The target is a hemerythrin-like domain-containing protein from Caulobacter.

Target sequence: MLPRLQRNAQLITQARDLHPLADRLQPDHNAAHFLVHETLMTALGLPDDERGTEERGRDLRRWMIAHLRTSQKSIPSVAPARR

Starting minibinder: SKKLSKEEKEAAKKILELFLEYFDYVVDDAKNFIENRKKKLKKLKSSSSSSDNSEEIEELEKQIAYFDKQYKKYVKKRDENKEELDKILEELEQ

In silico complex, binder last:
């Protein structure tokens, strides 16, 4: 359905804004990239909701930090929740 | 509900093309990460003091296994997206 595709496109765009924060939180360049990718994959797997753009942005940052906290050293997070 | 209009199909096409470009990028990142870690692992194993590196070797092996699994997941997502794009392109030609 088109609204779901539009939501997911917004998430991809907003995830790009996570890279500067990920780089500050994760010194390993490759691990910082994957922190963002895994955060986005988590968000894409969640059901549709009626969130505004700002709330989605805050959710993405919150999820990224949670992935980092569960990561011991260099790789992001334990296995994410399914879709 | 039933079928997408031509305008809706054109919008879906553009979005699916964006997704395809993104997933290609993610797949390439995973491949490069794995290759980088395999290089490090090879160097550590060829060192004359490999027993000093056993903890780092174990960690690298864990990272490689984890990201190989993620790589396969990303490839699957890319392929699913391509299939959806192909369906939309076929419908637009009718």
């Amino acid at each position: 359905m088109l609204p779901r595709l539009q939501r997911n496109a917004q998430l991809i765009t907003q995830a790009r804004d996570l890279h500067p924060l990920a780089d500050r939180l994760q010194p390993d360049h490759n691990a910082a990239h994957f922190l963002v990718h895994e955060t986005l994959m988590t968000a894409l797997g969640l059901p549709d909701d009626e969130r505004g753009t700002e709330e989605r942005g805050r959710d993405l940052r919150r999820w990224m930090i949670a992935h980092l906290r569960t990561s011991q050293k260099s790789i992001p997070s334990v296995a994410p929740a399914r879709r | 509900s039933k079928k997408l209009s031509k305008e809706e199909k054109e919008a879906a096409k553009k979005i699916l093309e964006l997704f395809l470009e993104y997933f290609d990028y993610v797949v390439d990142d995973a491949k490069n990460f794995i290759e980088n870690r395999k290089k490090k692992l090879k160097k550590l194993k060829s060192s004359s003091s490999s027993s000093d590196n056993s903890e780092e070797i174990e960690e690298l092996e864990k990272q490689i296994a984890y990201f190989d699994k993620q790589y396969k997941k990303y490839v699957k997502k890319r392929d699913e997206n391509k299939e959806e794009l192909d369906k939309i392109l076929e419908e637009l030609e009718q």

All structures and binding outcomes here are predictions, not measurements.

## Mutant 1

Q: What does changing phenylalanine 19 to glutamine do in the binder's first helix?

A: Predicted binding is stronger, and this mutant becomes the incumbent. The ring lay against target Asn8, Ala9 and Ile12. Glutamine keeps the Ile12 contact and hydrogen-bonds to Asn8, suggesting that this partly polar patch suits something less bulky.

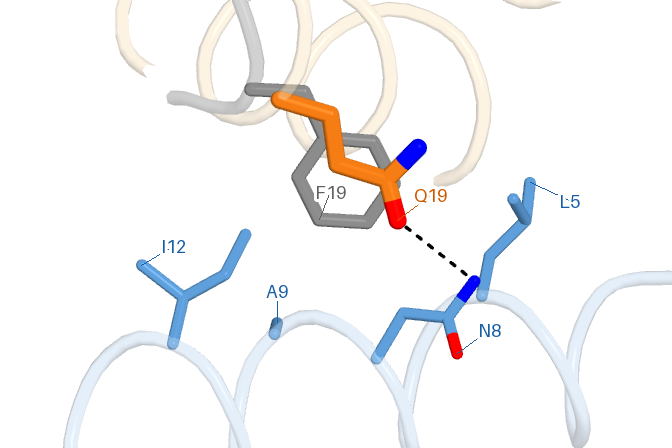
Phenylalanine 19 (gray) to glutamine (orange), with target Asn8, Ala9 and Ile12 in blue. These views use one predicted model apiece and draw its polar contacts as dashes; the text goes by what most predictions agree on, which may be fewer bonds.

## Mutant 2

Q: Further along that helix, how does aspartate 29 to tyrosine fare?

A: Predicted binding is about the same, so the incumbent stays. Hydrogen bonds to target His33 and His37 give way to one with Asn30, while the ring rests on Asn30, His33 and Phe34. The new contacts may simply offset the lost ones.

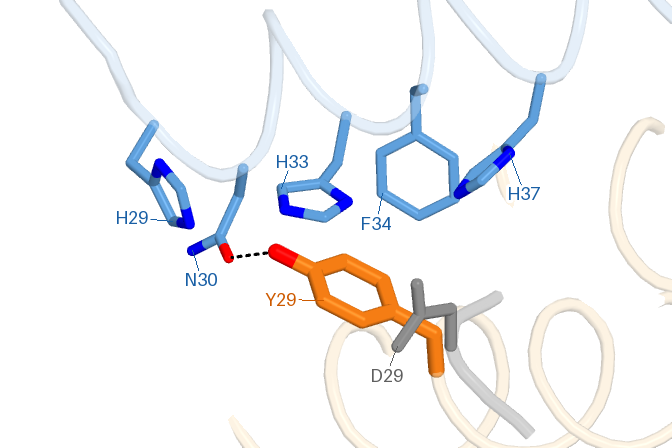
Aspartate 29 to tyrosine, beside target Asn30, His33, Phe34 and His37.

## Mutant 3

Q: What about alanine 12 to valine with leucine 16 to lysine, both in the first helix?

A: The predicted loss is large, and the binder cannot be placed reliably. Ala12 grazed target Leu2 and Leu5, and Leu16 leaned on that same Leu5. Branching or charge may disturb this greasy patch, though neither mutation is tested alone.

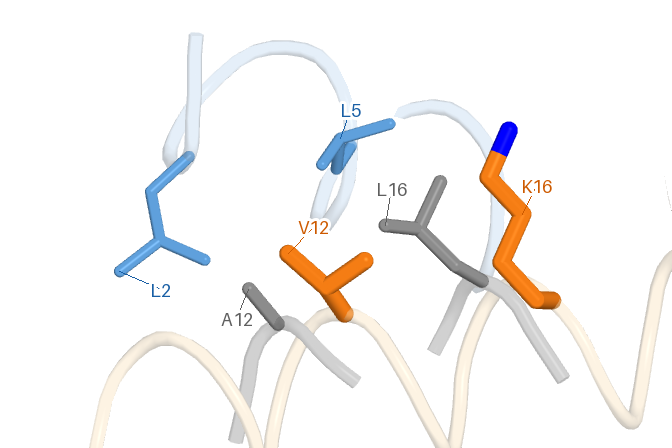
Alanine 12 to valine and leucine 16 to lysine, near target Leu2 and Leu5.

## Mutant 4

Q: How does the first helix take alanine 12 to asparagine, tyrosine 22 to phenylalanine, tyrosine 25 to tryptophan and arginine 37 to serine?

A: This is expected to be a much weaker binder, with no dependable docking position. The mutations remove both hydroxyls that bonded to target His37 and His33, along with a salt bridge to target Asp28. Their separate costs are unknown.

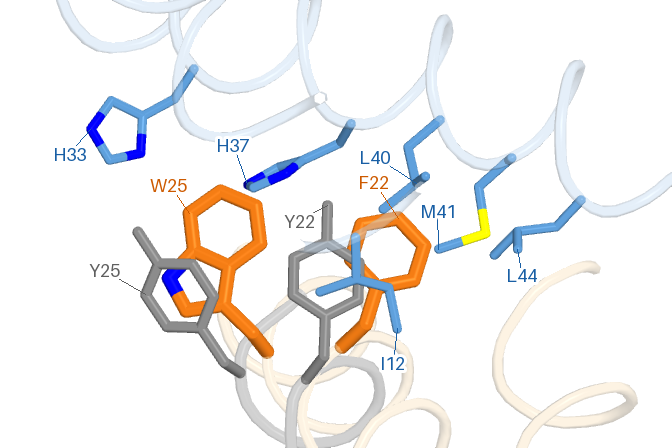
Tyrosine 22 to phenylalanine and tyrosine 25 to tryptophan, overlaid on the earlier pose near target Ile12, His33 and His37.

## Mutant 5

Q: What follows from glutamate 8 to glutamine, isoleucine 15 to leucine, tyrosine 22 to leucine and, in the second helix, glutamate 84 to proline?

A: Predicted binding is far weaker, and the complex's geometry is uncertain. The first two positions touched the target around Leu2 and Leu5. Leucine cannot make Tyr22's hydrogen bond to target His37, while proline gives up a salt bridge to target Arg4 and may distort the helix.

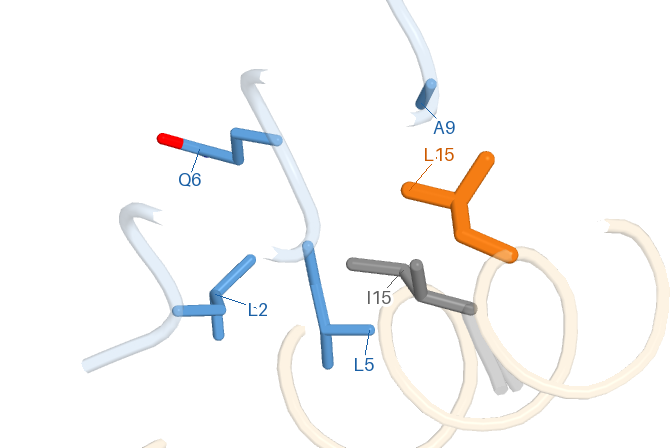
Isoleucine 15 to leucine, with target Leu5, Gln6 and Ala9.

## Mutant 6

Q: What comes of tyrosine 22 to glutamate and tyrosine 74 to phenylalanine, one in each helix?

A: The pair brings a predicted gain and is carried forward. Glu22 keeps contact with target Ile12, but trades His37 and Leu40 for a salt bridge to target Arg16. Phe74 loses a hydrogen bond to target Glu38, yet still lies against Phe34, Glu38 and Met41 and adds His37. Binder Tyr66 now bonds to that glutamate, perhaps compensating. Either mutation could drive the gain.

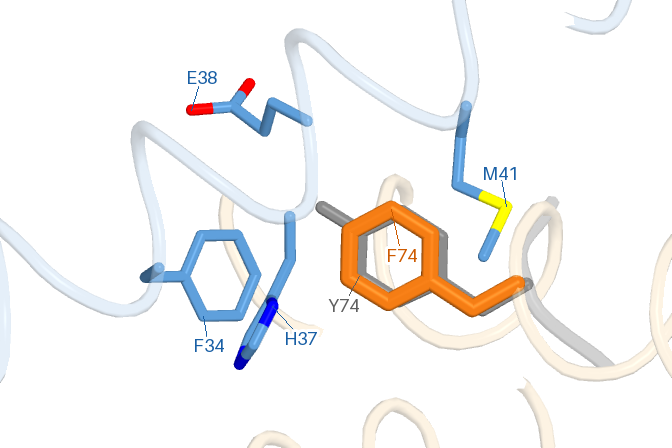
Tyrosine 74 to phenylalanine, among target Phe34, His37, Glu38 and Met41.

## Mutant 7

Q: Back in the first helix, what do alanine 11 to lysine and glutamine 19 to isoleucine do?

A: Predicted binding is essentially unchanged, and neither is kept. Lysine rests on target Leu2, which alanine only brushed. In this incumbent Gln19 simply touches target Ile12, as isoleucine does, so a hydrogen bond here seems dispensable.

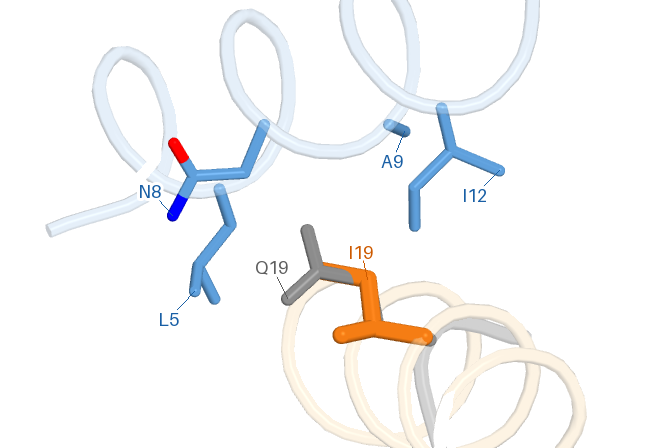
Glutamine 19 to isoleucine, near target Asn8 and Ile12.

## Mutant 8

Q: In the second helix, what is the effect of lysine 62 to phenylalanine?

A: It is a predicted loss. Lysine had no consistent partner, and the ring only skims target Ser74, so the contacts do not explain the result.

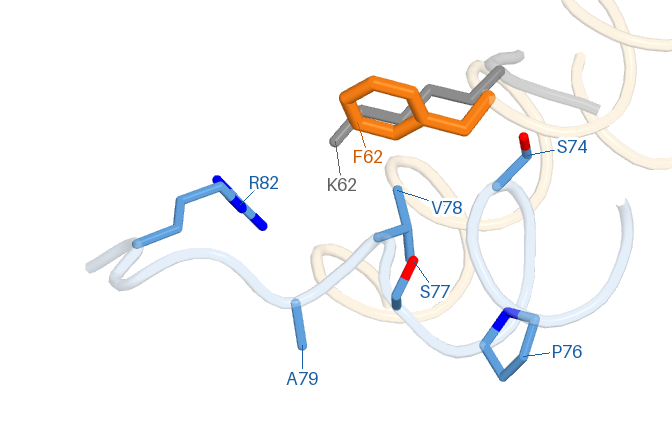
Lysine 62 to phenylalanine, near target Ser74, Pro76 and Ser77.

## Mutant 9

Q: One turn along, how does tyrosine 66 to glutamine compare?

A: The mutant is expected to be a weaker binder. Tyrosine both pressed against target Glu38 and hydrogen-bonded to it, whereas glutamine merely grazes target Ser74. It probably lacks the reach to stand in.

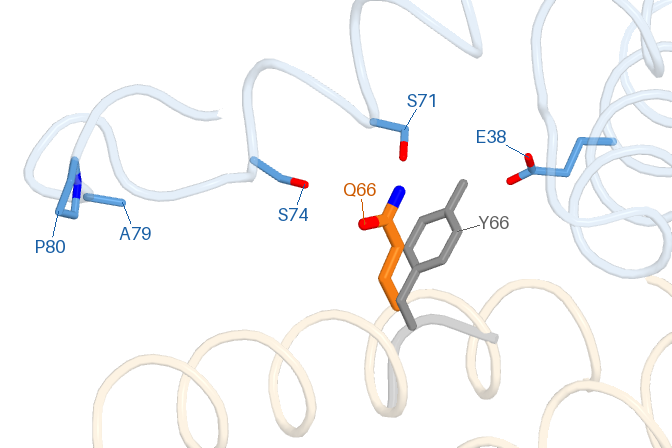
Tyrosine 66 to glutamine, with target Glu38, Ser71 and Ser74.

## Mutant 10

Q: Late in the second helix, what does glutamate 84 to lysine do?

A: Predicted binding is much weaker. Glutamate touched target Met1 and paired with Arg4, while lysine makes no lasting contact. Reversing the charge likely turns attraction into repulsion.

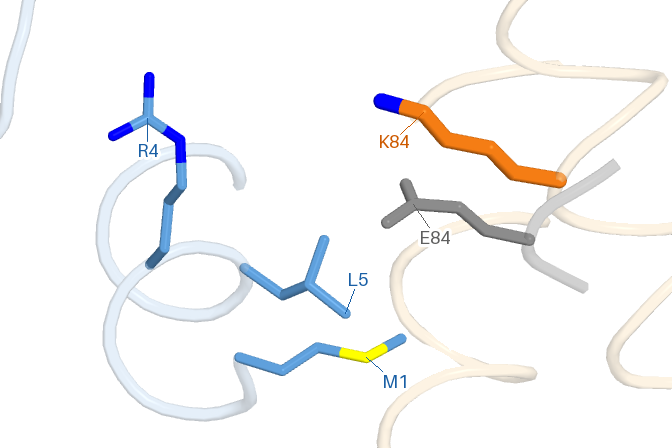
Glutamate 84 to lysine, beside target Met1 and Arg4.

## Mutant 11

Q: And glutamate 84 to threonine?

A: This gives a predicted loss, though a smaller one than lysine. Threonine engages neither target Arg4 nor Met1, and binder Ile88 also loses Met1. That order fits an electrostatic explanation, with negative preferred to neutral, and neutral to positive.

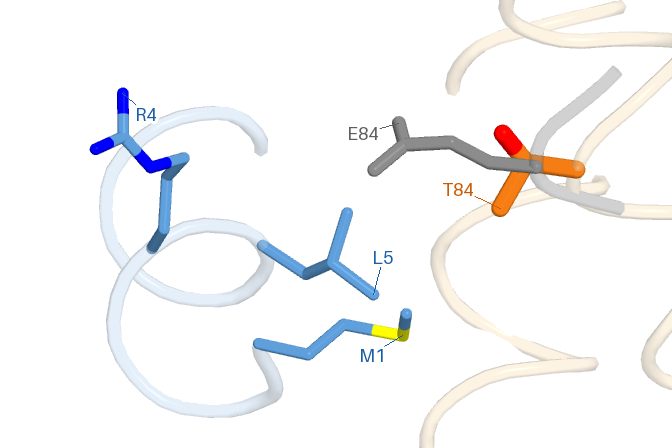
Glutamate 84 to threonine, beside target Met1 and Arg4.

## Mutant 12

Q: What happens with valine 26 to isoleucine, aspartate 29 to tyrosine, glutamate 59 to asparagine and lysine 62 to glycine, spanning both helices?

A: Predicted binding is weaker. Ile26 swaps target Met41 for Phe34, Tyr29 again forgoes the bonds to the target's histidines, and binder Tyr66 stops leaning on target Glu38. Asn59 meets target Ser77 and Gly62 brushes target Ile75. Glycine may loosen the helix, but no single cause is isolated.

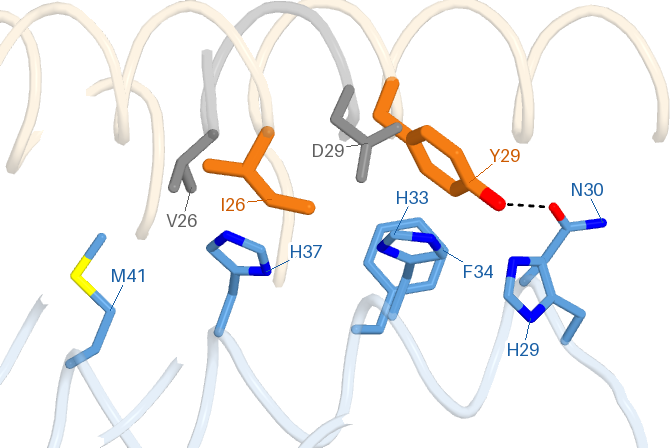
Aspartate 29 to tyrosine and valine 26 to isoleucine, with target Asn30, His33, Phe34, His37 and Met41.

## Mutant 13

Q: How do glutamate 22 to lysine, phenylalanine 33 to methionine, arginine 37 to threonine and phenylalanine 67 to arginine fare together?

A: They cause a large predicted loss, leaving no trustworthy bound structure. The salt bridges to target Arg16 and Asp28 lose their binder partners, and two rings that covered target Phe34 disappear. Lys22 may also repel the target's arginine.

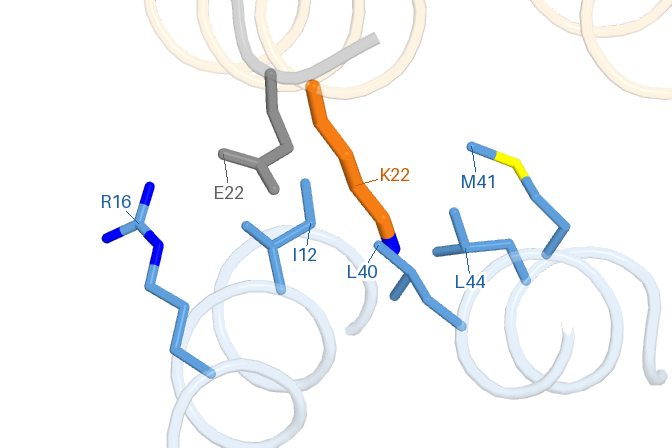
Glutamate 22 to lysine, overlaid on the earlier pose near target Ile12 and Arg16.

## Mutant 14

Q: Within the first helix, what about tyrosine 25 to arginine?

A: Predicted binding holds level, and the incumbent remains. Tyrosine lay against target His37. Arginine instead sits near the like-charged target Arg16, and binder Asp29 loses its bond to target His33. These unfavorable-looking changes leave the tie unexplained.

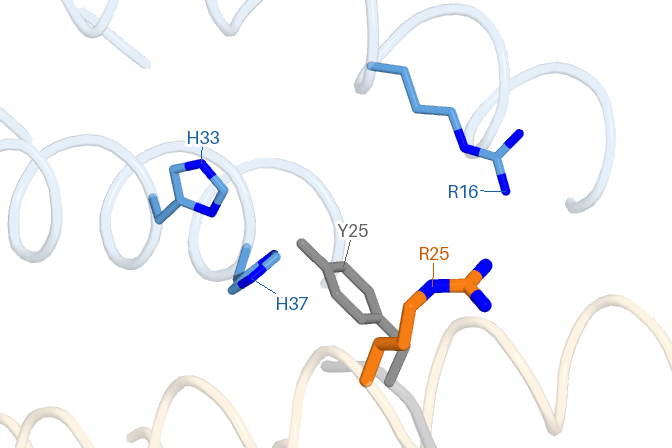
Tyrosine 25 to arginine, with target Arg16, His33 and His37.

## Mutant 15

Q: Two turns further on, what does phenylalanine 33 to proline do?

A: This is expected to be a much stronger binder, and it becomes the incumbent. Proline keeps the ring's contacts with target Asn30 and Phe34 but drops Ala31, while binder Asn32 now reaches target Asn30. So small an exchange hardly explains the gain. Proline often bends helices and may reseat this one.

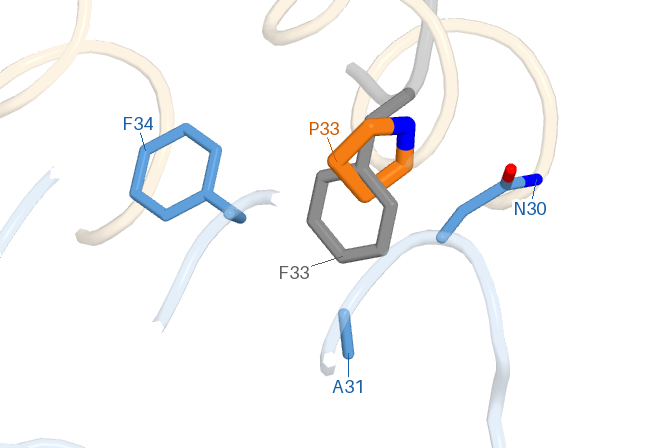
Phenylalanine 33 to proline near target Asn30, Ala31 and Phe34, with the earlier binder overlaid on the mutant's pose.

## Mutant 16

Q: What results from isoleucine 15 to glutamine and asparagine 32 to glutamine in the first helix, plus glutamate 59 to lysine and lysine 62 to leucine in the second?

A: Predicted binding is stronger, and all four are kept. Gln15 retains target Leu5 but releases Gln6, and Gln32 stays on target Asn30. Lys59 newly brushes target Ile75, while Leu62 settles on target Pro76, which lysine only grazed. Elsewhere, binder Ala12, Gln70 and Lys77 pick up target Met1, Glu38 and Leu44, respectively. Leucine plausibly suits the nonpolar loop, but the credit belongs to the group.

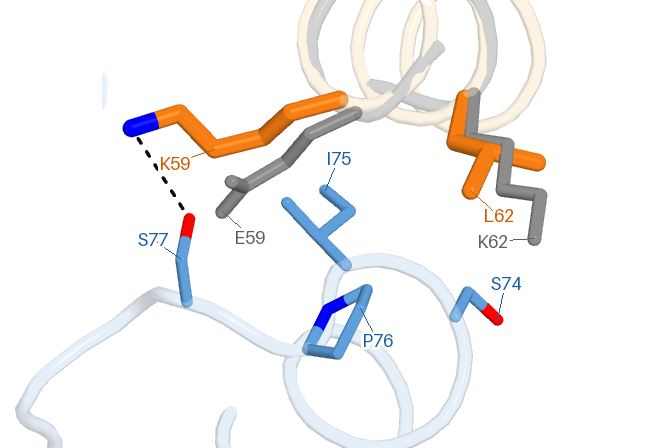
Lysine 62 to leucine and glutamate 59 to lysine, near target Ile75 and Pro76.

## The final design

Mutant 16 is the best overall, with far stronger predicted binding than the start and a confidently modelled interface.

Final sequence: SKKLSKEEKEAAKKQLELQLEEFDYVVDDAKQPIENRKKKLKKLKSSSSSSDNSEEIEKLELQIAYFDKQYKKFVKKRDENKEELDKILEELEQ

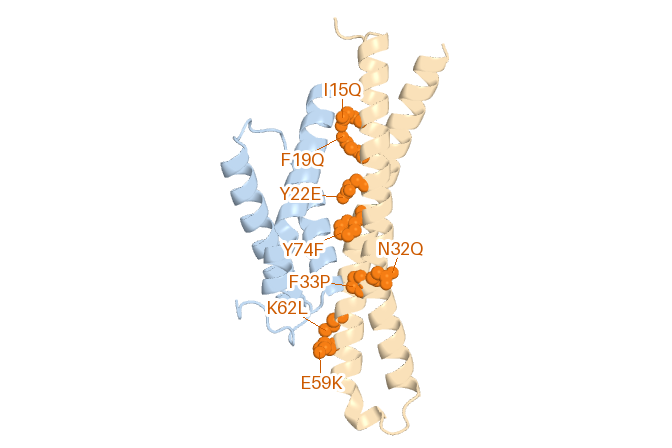
The final complex, with the target pale blue, the binder pale orange and mutated side chains as orange spheres.

The predictions favor a nonpolar center, with binder Phe23, Val26, Ala30, Phe67 and Phe74 covering the target helix around Phe34, His37 and Met41. They strongly favor proline over phenylalanine at position 33, and prefer glutamine to phenylalanine at 19.

Around that center, they favor matched polar partners: binder Glu84 with target Arg4 and binder Tyr66 with target Glu38, both supported by single mutations. The salt bridges from binder Glu22 and Arg37 to target Arg16 and Asp28 also look useful, though they are tested only in combinations. Positions 25 and 29 tolerate some change.

The predictions argue against removing or reversing the charge at 84, shortening Tyr66 to glutamine, placing phenylalanine at 62, or combining extra bulk at 12 with a charge at 16 beside the target's leucines.